Mutating a helical minibinder against a bacterial HicA-like toxin

The target, a bacterial HicA-like toxin, had this sequence: MPSNHPNKHIREAICYAQSQGWTVTKAGPRAHIWGTLLCPRHTREGCRVRVMSTPRNPQSHARDIRRYVDRCPHS

The starting design was an 88-residue minibinder: NLRRRLRRLLRIKDRLNRIFNRVDDIIEDFFDDMERRLRRAGASRREIRRNRRMQARVDNVLDEFMDDTMGIVSQMENETERRIRAAQ

Predicted starting complex, target first:
Amino acid sequence: MPSNHPNKHIREAICYAQSQGWTVTKAGPRAHIWGTLLCPRHTREGCRVRVMSTPRNPQSHARDIRRYVDRCPHS
Amino acid sequence: NLRRRLRRLLRIKDRLNRIFNRVDDIIEDFFDDMERRLRRAGASRREIRRNRRMQARVDNVLDEFMDDTMGIVSQMENETERRIRAAQ
């Protein structure tokens, strides 16, 4: 199953990222951040993109996630 | 040139993402160090939880700012894309 993010476009972008070897780390008690996506390197030196809980433009946020996954040099 | 503006906006988003990641690391390291210091001083579980609640407050303020900032650039990107479509 895709992630439990409430927004369909963002769920699909997270699923795409996971299919490319990215993993999700959940933020602690942070109201604005649902979690962080880490590229296959899985370190601070790798690519990271935060996933907002309620972004102002969900479709743009989902597109940004896909773009970061596509541009990652570590996969 | 509208396509050049789009490329510039995307580069700004990439830079902001890297900056926000660095800020996130600095905040995490600061509060991790503070927790270690509190534990060495004999802090109670209540005091440790208070320190983590303070971290959450800082994170929430910064996360809201980061979302607002990225949102502004996304609005500019979306408007620029609309103008390119209208010109075709």

The site on the target was rich in arginine. It spanned loops (Arg30, His32, Arg44, Arg56), strand residues (Arg48, Arg50, Met52) and a helical stretch (Arg63, Asp64, Arg67, Tyr68, Arg71), and the binder met it with two helices. Nothing here was measured, and every structure and outcome is a prediction. Each mutant was compared with the working design, meaning the best one up to that point.

The first mutant changed Asn21 to Asp in the binder's first helix and scored far below the starting design. Asn21 had rested against target Arg48 and hydrogen-bonded to its backbone. Aspartate cannot donate such a bond, but the mutant could not be placed on the target reliably, so its contacts offered no explanation.

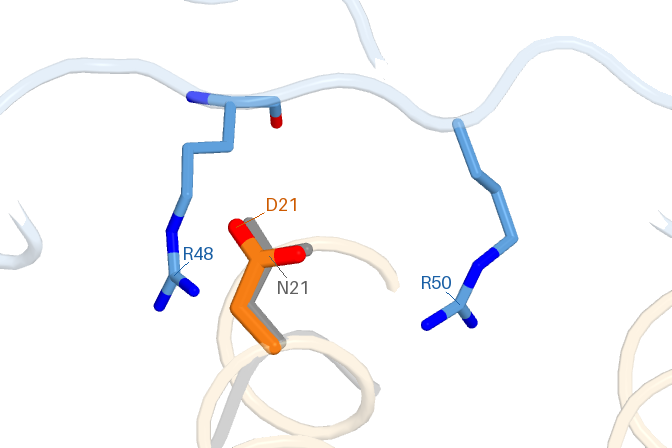
Asn21 to Asp, laid onto the earlier design's pose beside target Arg48 and Arg50, with the old side chain gray, the new one orange and target residues blue. Here and below, any dashes link polar atoms that lie close in one sampled model; the discussion ignores those that don't recur across predictions.

Arg39 to Lys, also in the first helix, left the score about level. The charge was conserved, and neither side chain made lasting contact with the target.

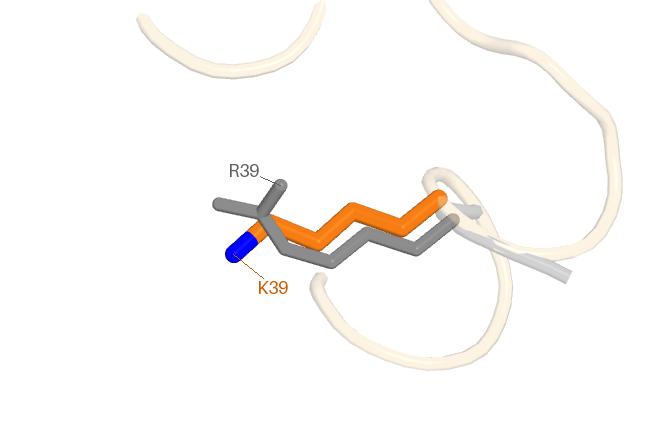
Arg39 to Lys, with no target residue close enough to draw.

Glu64 to Asp, in the binder's second helix, was neither favored nor disfavored. Both acids lay against target His32, while binder Asn78 lost its hydrogen bond to target Arg63.

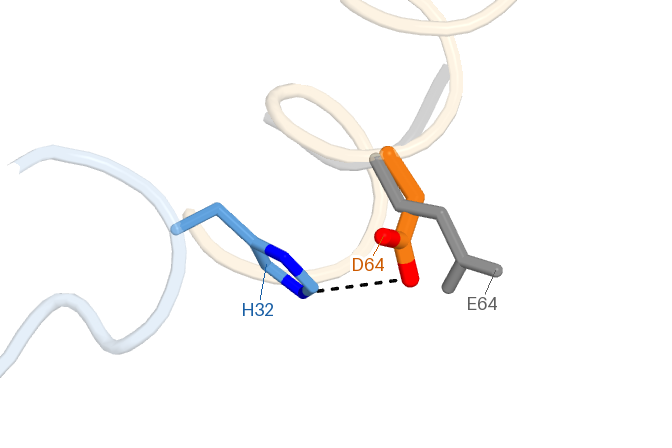
Binder Glu64 to Asp beside target His32.

Arg45 to Glu scored about the same as the working design. This second-helix position had no stable contact with the target in either form, which probably explains why a charge reversal mattered so little.

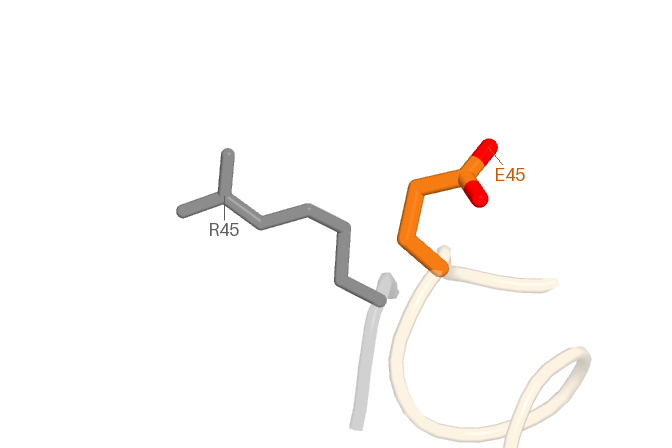
Arg45 to Glu, with no target residue within drawing range.

Asp24 to Ala, in the first helix, was favored by the calculation and carried forward. Salt bridges to target Arg30 and Arg50 gave way to a glancing contact with Arg50, and binder Asp63 also lost its bridge to Arg30. In exchange, binder Glu28 paired with target Arg44, binder Arg53 settled against Arg30, and binder Asn60 bonded to the Arg30 backbone. The smaller side chain may have let the helices seat better.

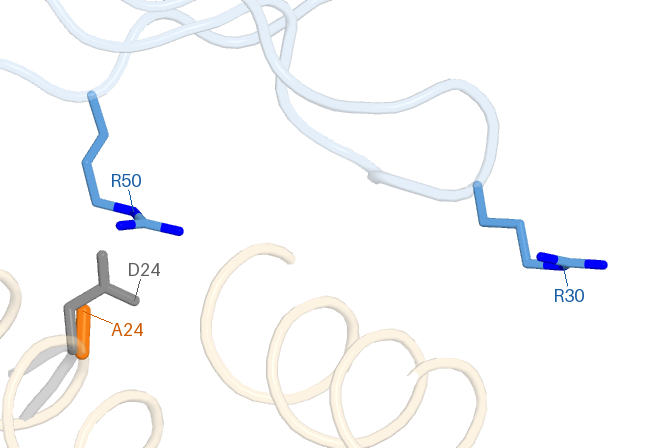
Asp24 to Ala near target Arg30 and Arg50.

Asp68 to Glu, in the second helix, made little difference. The longer acid lay against target Arg56 without forming the old salt bridge, suggesting that this pairing was not decisive.

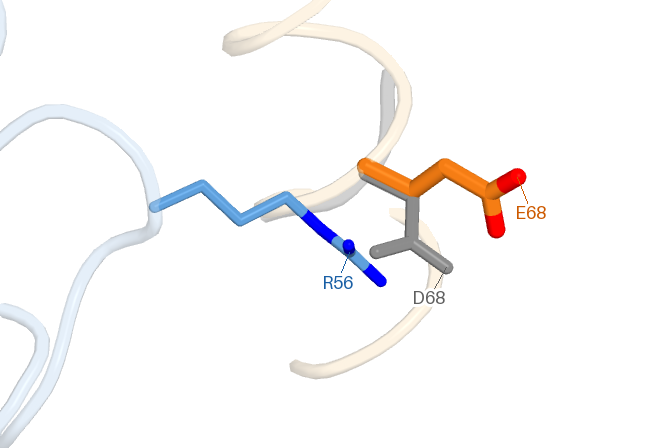
Asp68 to Glu beside target Arg56.

Lys13 to Pro was strongly disfavored. The lysine, in the first helix, had lain against target Asp64 and formed a salt bridge with it. Proline kept only the backbone hydrogen bond to target Tyr68. Since proline also distorts helices, both the lost charge and backbone strain may have contributed.

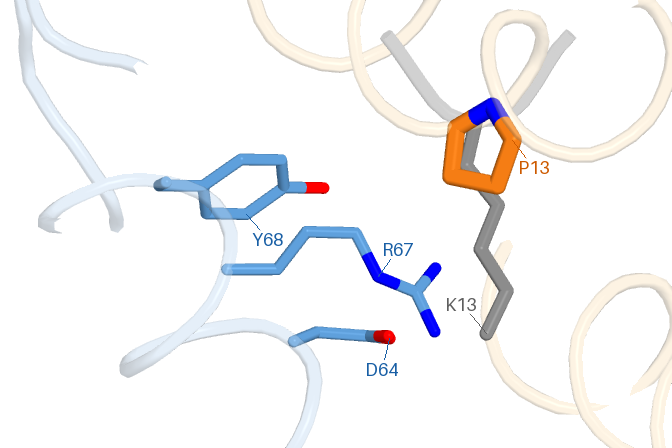
Lys13 to Pro near target Asp64, Arg67 and Tyr68.

With Asp25 to Glu, the mutant scored far below the working design. From the first helix, the aspartate had bridged target Arg44 and Arg48, whereas glutamate merely grazed Arg44. Binder Glu28 lost its salt bridge to Arg44 too. The charge was unchanged, so side-chain length was the likely problem.

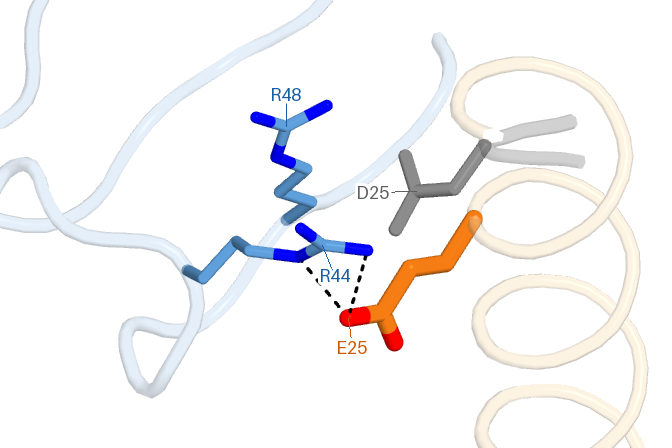
Asp25 to Glu beside target Arg44 and Arg48.

Asp63 to His, in the second helix, scored roughly level. Histidine kept the contact with target Ile33 but gave up the contact with His32 and the salt bridge to Arg50. A new hydrogen bond from binder Asn60 to target His32 may have compensated.

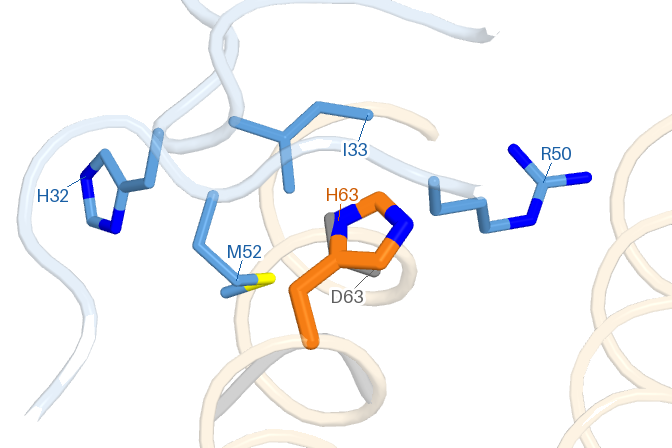
Asp63 to His among target His32, Ile33, Arg50 and Met52.

Glu64 to Asp, tried again with Ala24 now in place, scored above the working design and was kept. In this background the glutamate only brushed target His32, whereas the shorter aspartate sat against it and formed a hydrogen bond. Binder Asp63 traded contact with His32 for target Met52. The earlier neutral result suggested that the benefit depended on the pose adopted with Ala24.

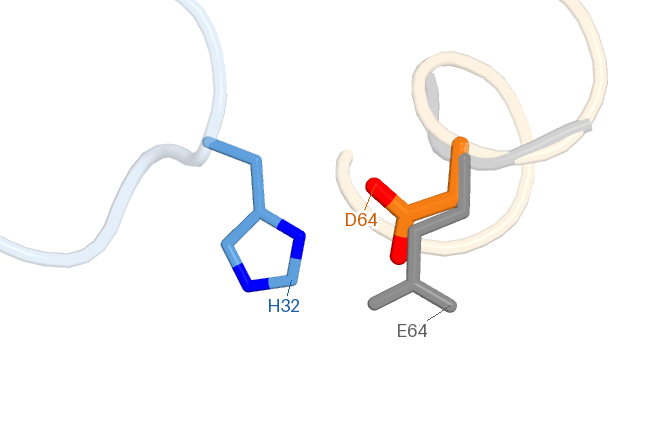
Binder Glu64 to Asp in the Ala24 background, beside target His32.

The calculation disfavored Met66 to Glu in the second helix. Methionine had leaned on target Arg50. Glutamate did so too, adding a salt bridge to it and a contact with Met52, but binder Asn60 lost its hydrogen bonds to the backbone of target Arg30 and His32. The new charge pair apparently did not repay that loss.

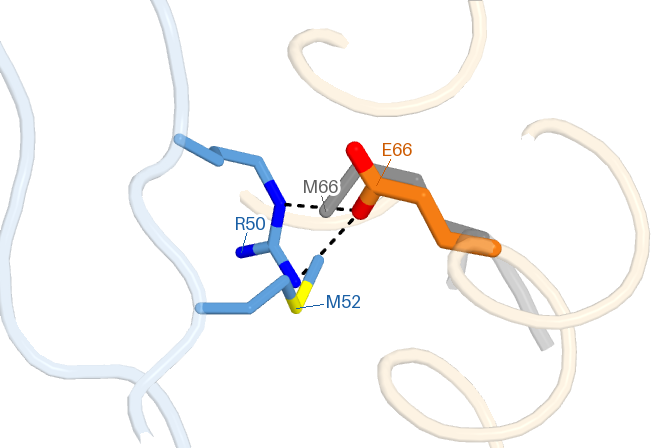
Met66 to Glu near target Arg50 and Met52.

Asn60 to Gln scored far below the working design. This second-helix asparagine had nestled against target Ala31 and His32 while hydrogen-bonding to the backbone of Arg30 and His32. Glutamine retained only the contact with His32, probably because its extra methylene carried the amide out of position.

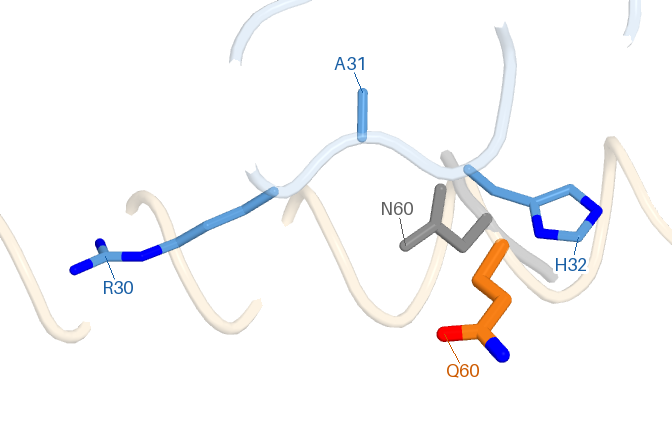
Asn60 to Gln beside target Arg30, Ala31 and His32.

Phe20 to His, in the first helix, was favored and joined the working design. Phenylalanine had made no persistent contact, but histidine lay against target Arg50, as did binder Ala24, while binder Met66 lost that contact. Binder Asp14 also gained a salt bridge to target Arg67. A smaller, polar ring may have suited the arginine's surroundings better.

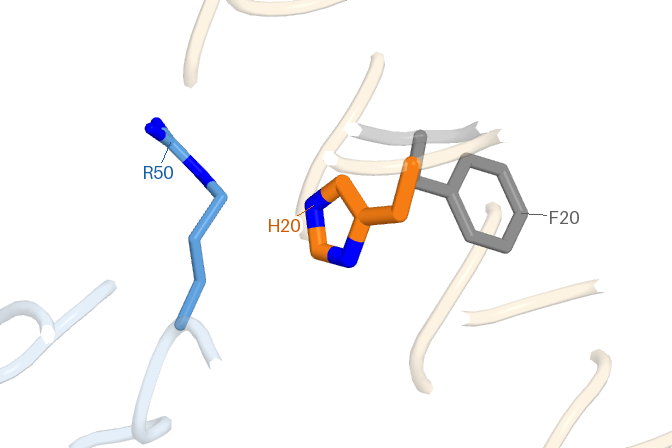
Phe20 to His beside target Arg50.

Glu77 to Leu, in the second helix, had no clear effect on the score. It removed a negative charge close to target Asp64, but leucine hardly reached target Arg63, and binder Asn78 lost its hydrogen bond to that arginine. These changes may have cancelled out.

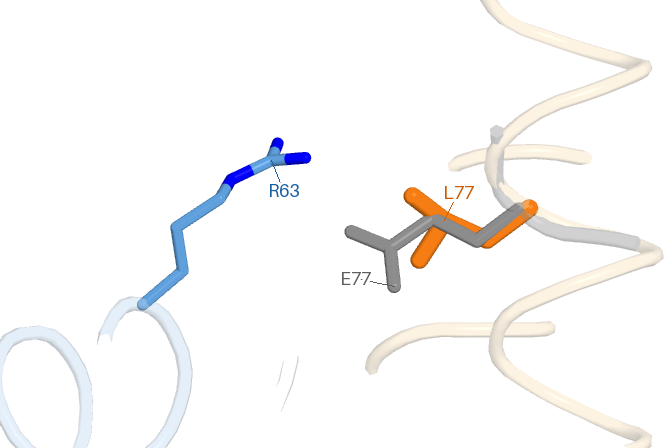
Glu77 to Leu near target Arg63.

Arg53 to Tyr scored about even with the working design. Both side chains reached from the second helix to lie against target Arg30, and removing the like-charge pairing brought no evident gain.

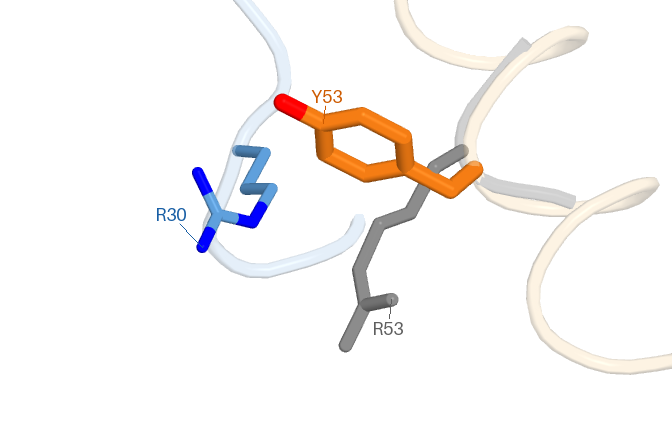
Arg53 to Tyr beside target Arg30.

The calculation was indifferent to Asn78 to Gln. This second-helix amide exchanged a hydrogen bond to target Arg63 for one to target Asn57, apparently an even trade.

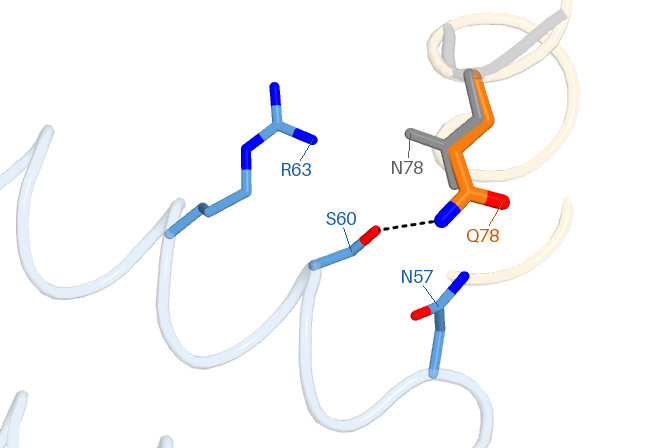
Asn78 to Gln near target Asn57, Ser60 and Arg63.

Asn21 to Asp, repeated in the current working design, was again strongly disfavored. Aspartate formed salt bridges with target Arg48 and Arg50, but the hydrogen bonds from binder positions 21 and 17 to the Arg48 backbone both vanished. A carboxylate drawn toward the arginines may have pulled the first helix out of register.

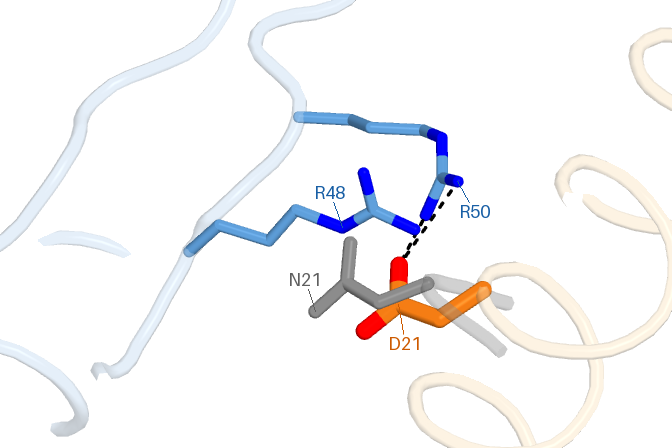
Asn21 to Asp in the later background, beside target Arg48 and Arg50.

Asn21 to His scored on a par with the working design. Histidine also gave up the backbone hydrogen bond, but it lay along target Arg48, Val49 and Arg50, and binder Asn17 kept its own bond. The position thus seemed to tolerate a neutral polar replacement far better than an acid.

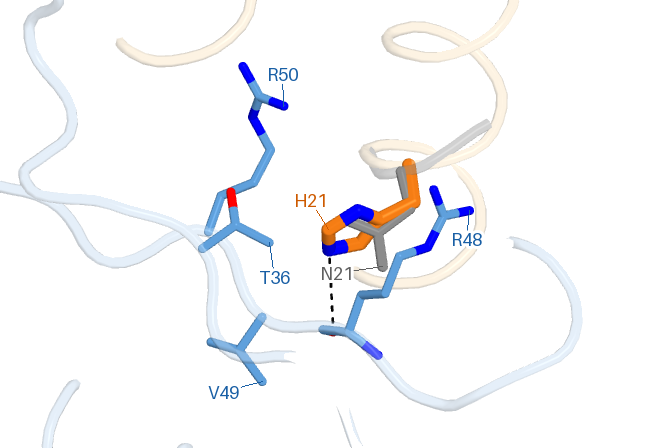
Asn21 to His near target Thr36, Arg48, Val49 and Arg50.

Ser74 to Lys, in the second helix, scored far below the working design. Serine had only skimmed target Asn57, Ser60 and Asp64. Lysine formed a salt bridge with that aspartate, but binder Lys13 no longer lay against it, and binder Ala24 and Asp63 lost contact with target Arg50 and Met52, respectively. The long side chain probably crowded a spot already served by Lys13.

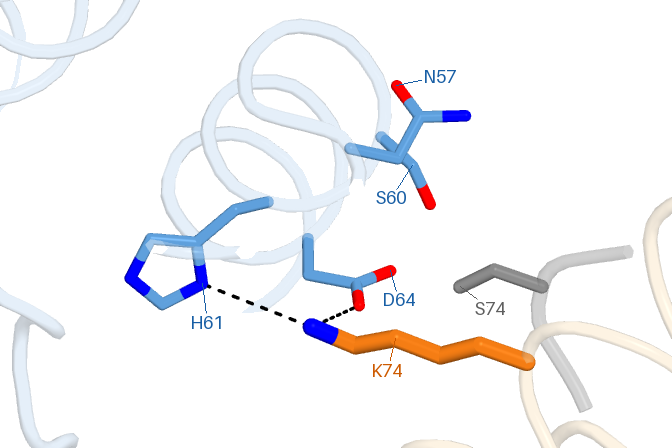
Ser74 to Lys near target Asn57, Ser60, His61 and Asp64.

The best design overall combined Phe20 to His, Asp24 to Ala and Glu64 to Asp. It scored far above the starting design, with a confidently predicted interface and this sequence: NLRRRLRRLLRIKDRLNRIHNRVADIIEDFFDDMERRLRRAGASRREIRRNRRMQARVDNVLDDFMDDTMGIVSQMENETERRIRAAQ

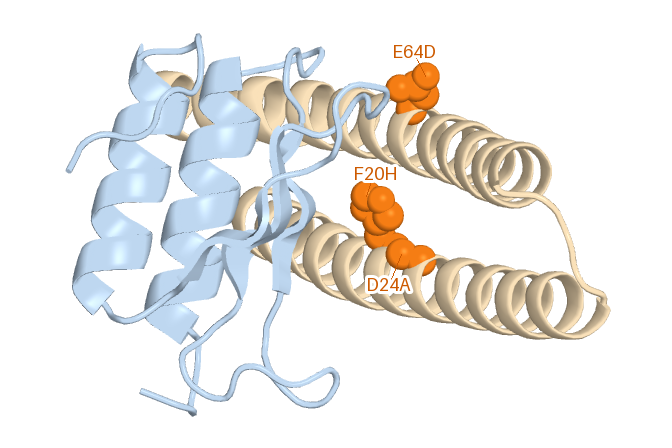
The final complex, with the target pale blue, the binder pale orange and side chains that differ from the start as orange spheres.

For this target, the predictions favored precisely fitted side chains over added charge. On the binder's first helix, they favored Lys13 facing target Asp64, a neutral polar residue at 21 beside target Arg48, and the short Asp25 between target Arg44 and Arg48, with His20 and the small Ala24 against target Arg50. On the second helix, they favored Asn60 along the backbone of the target's Arg30 to His32 loop, Asp64 against target His32, and the small Ser74 over lysine. Binder Leu10, Asp14, Asn17, Glu28, Asp29 and Asp67 also contributed contacts but were never varied, while positions 53, 63, 68, 77 and 78 tolerated the substitutions tried.

The calculation argued against proline at binder position 13, lengthening the side chains at 25 or 60, acids at 21, 24 or 66, and lysine at 74. Even on this arginine-rich surface, a new salt bridge was a poor predicted bargain when it came at the cost of neighboring contacts or hydrogen bonds to the target's backbone.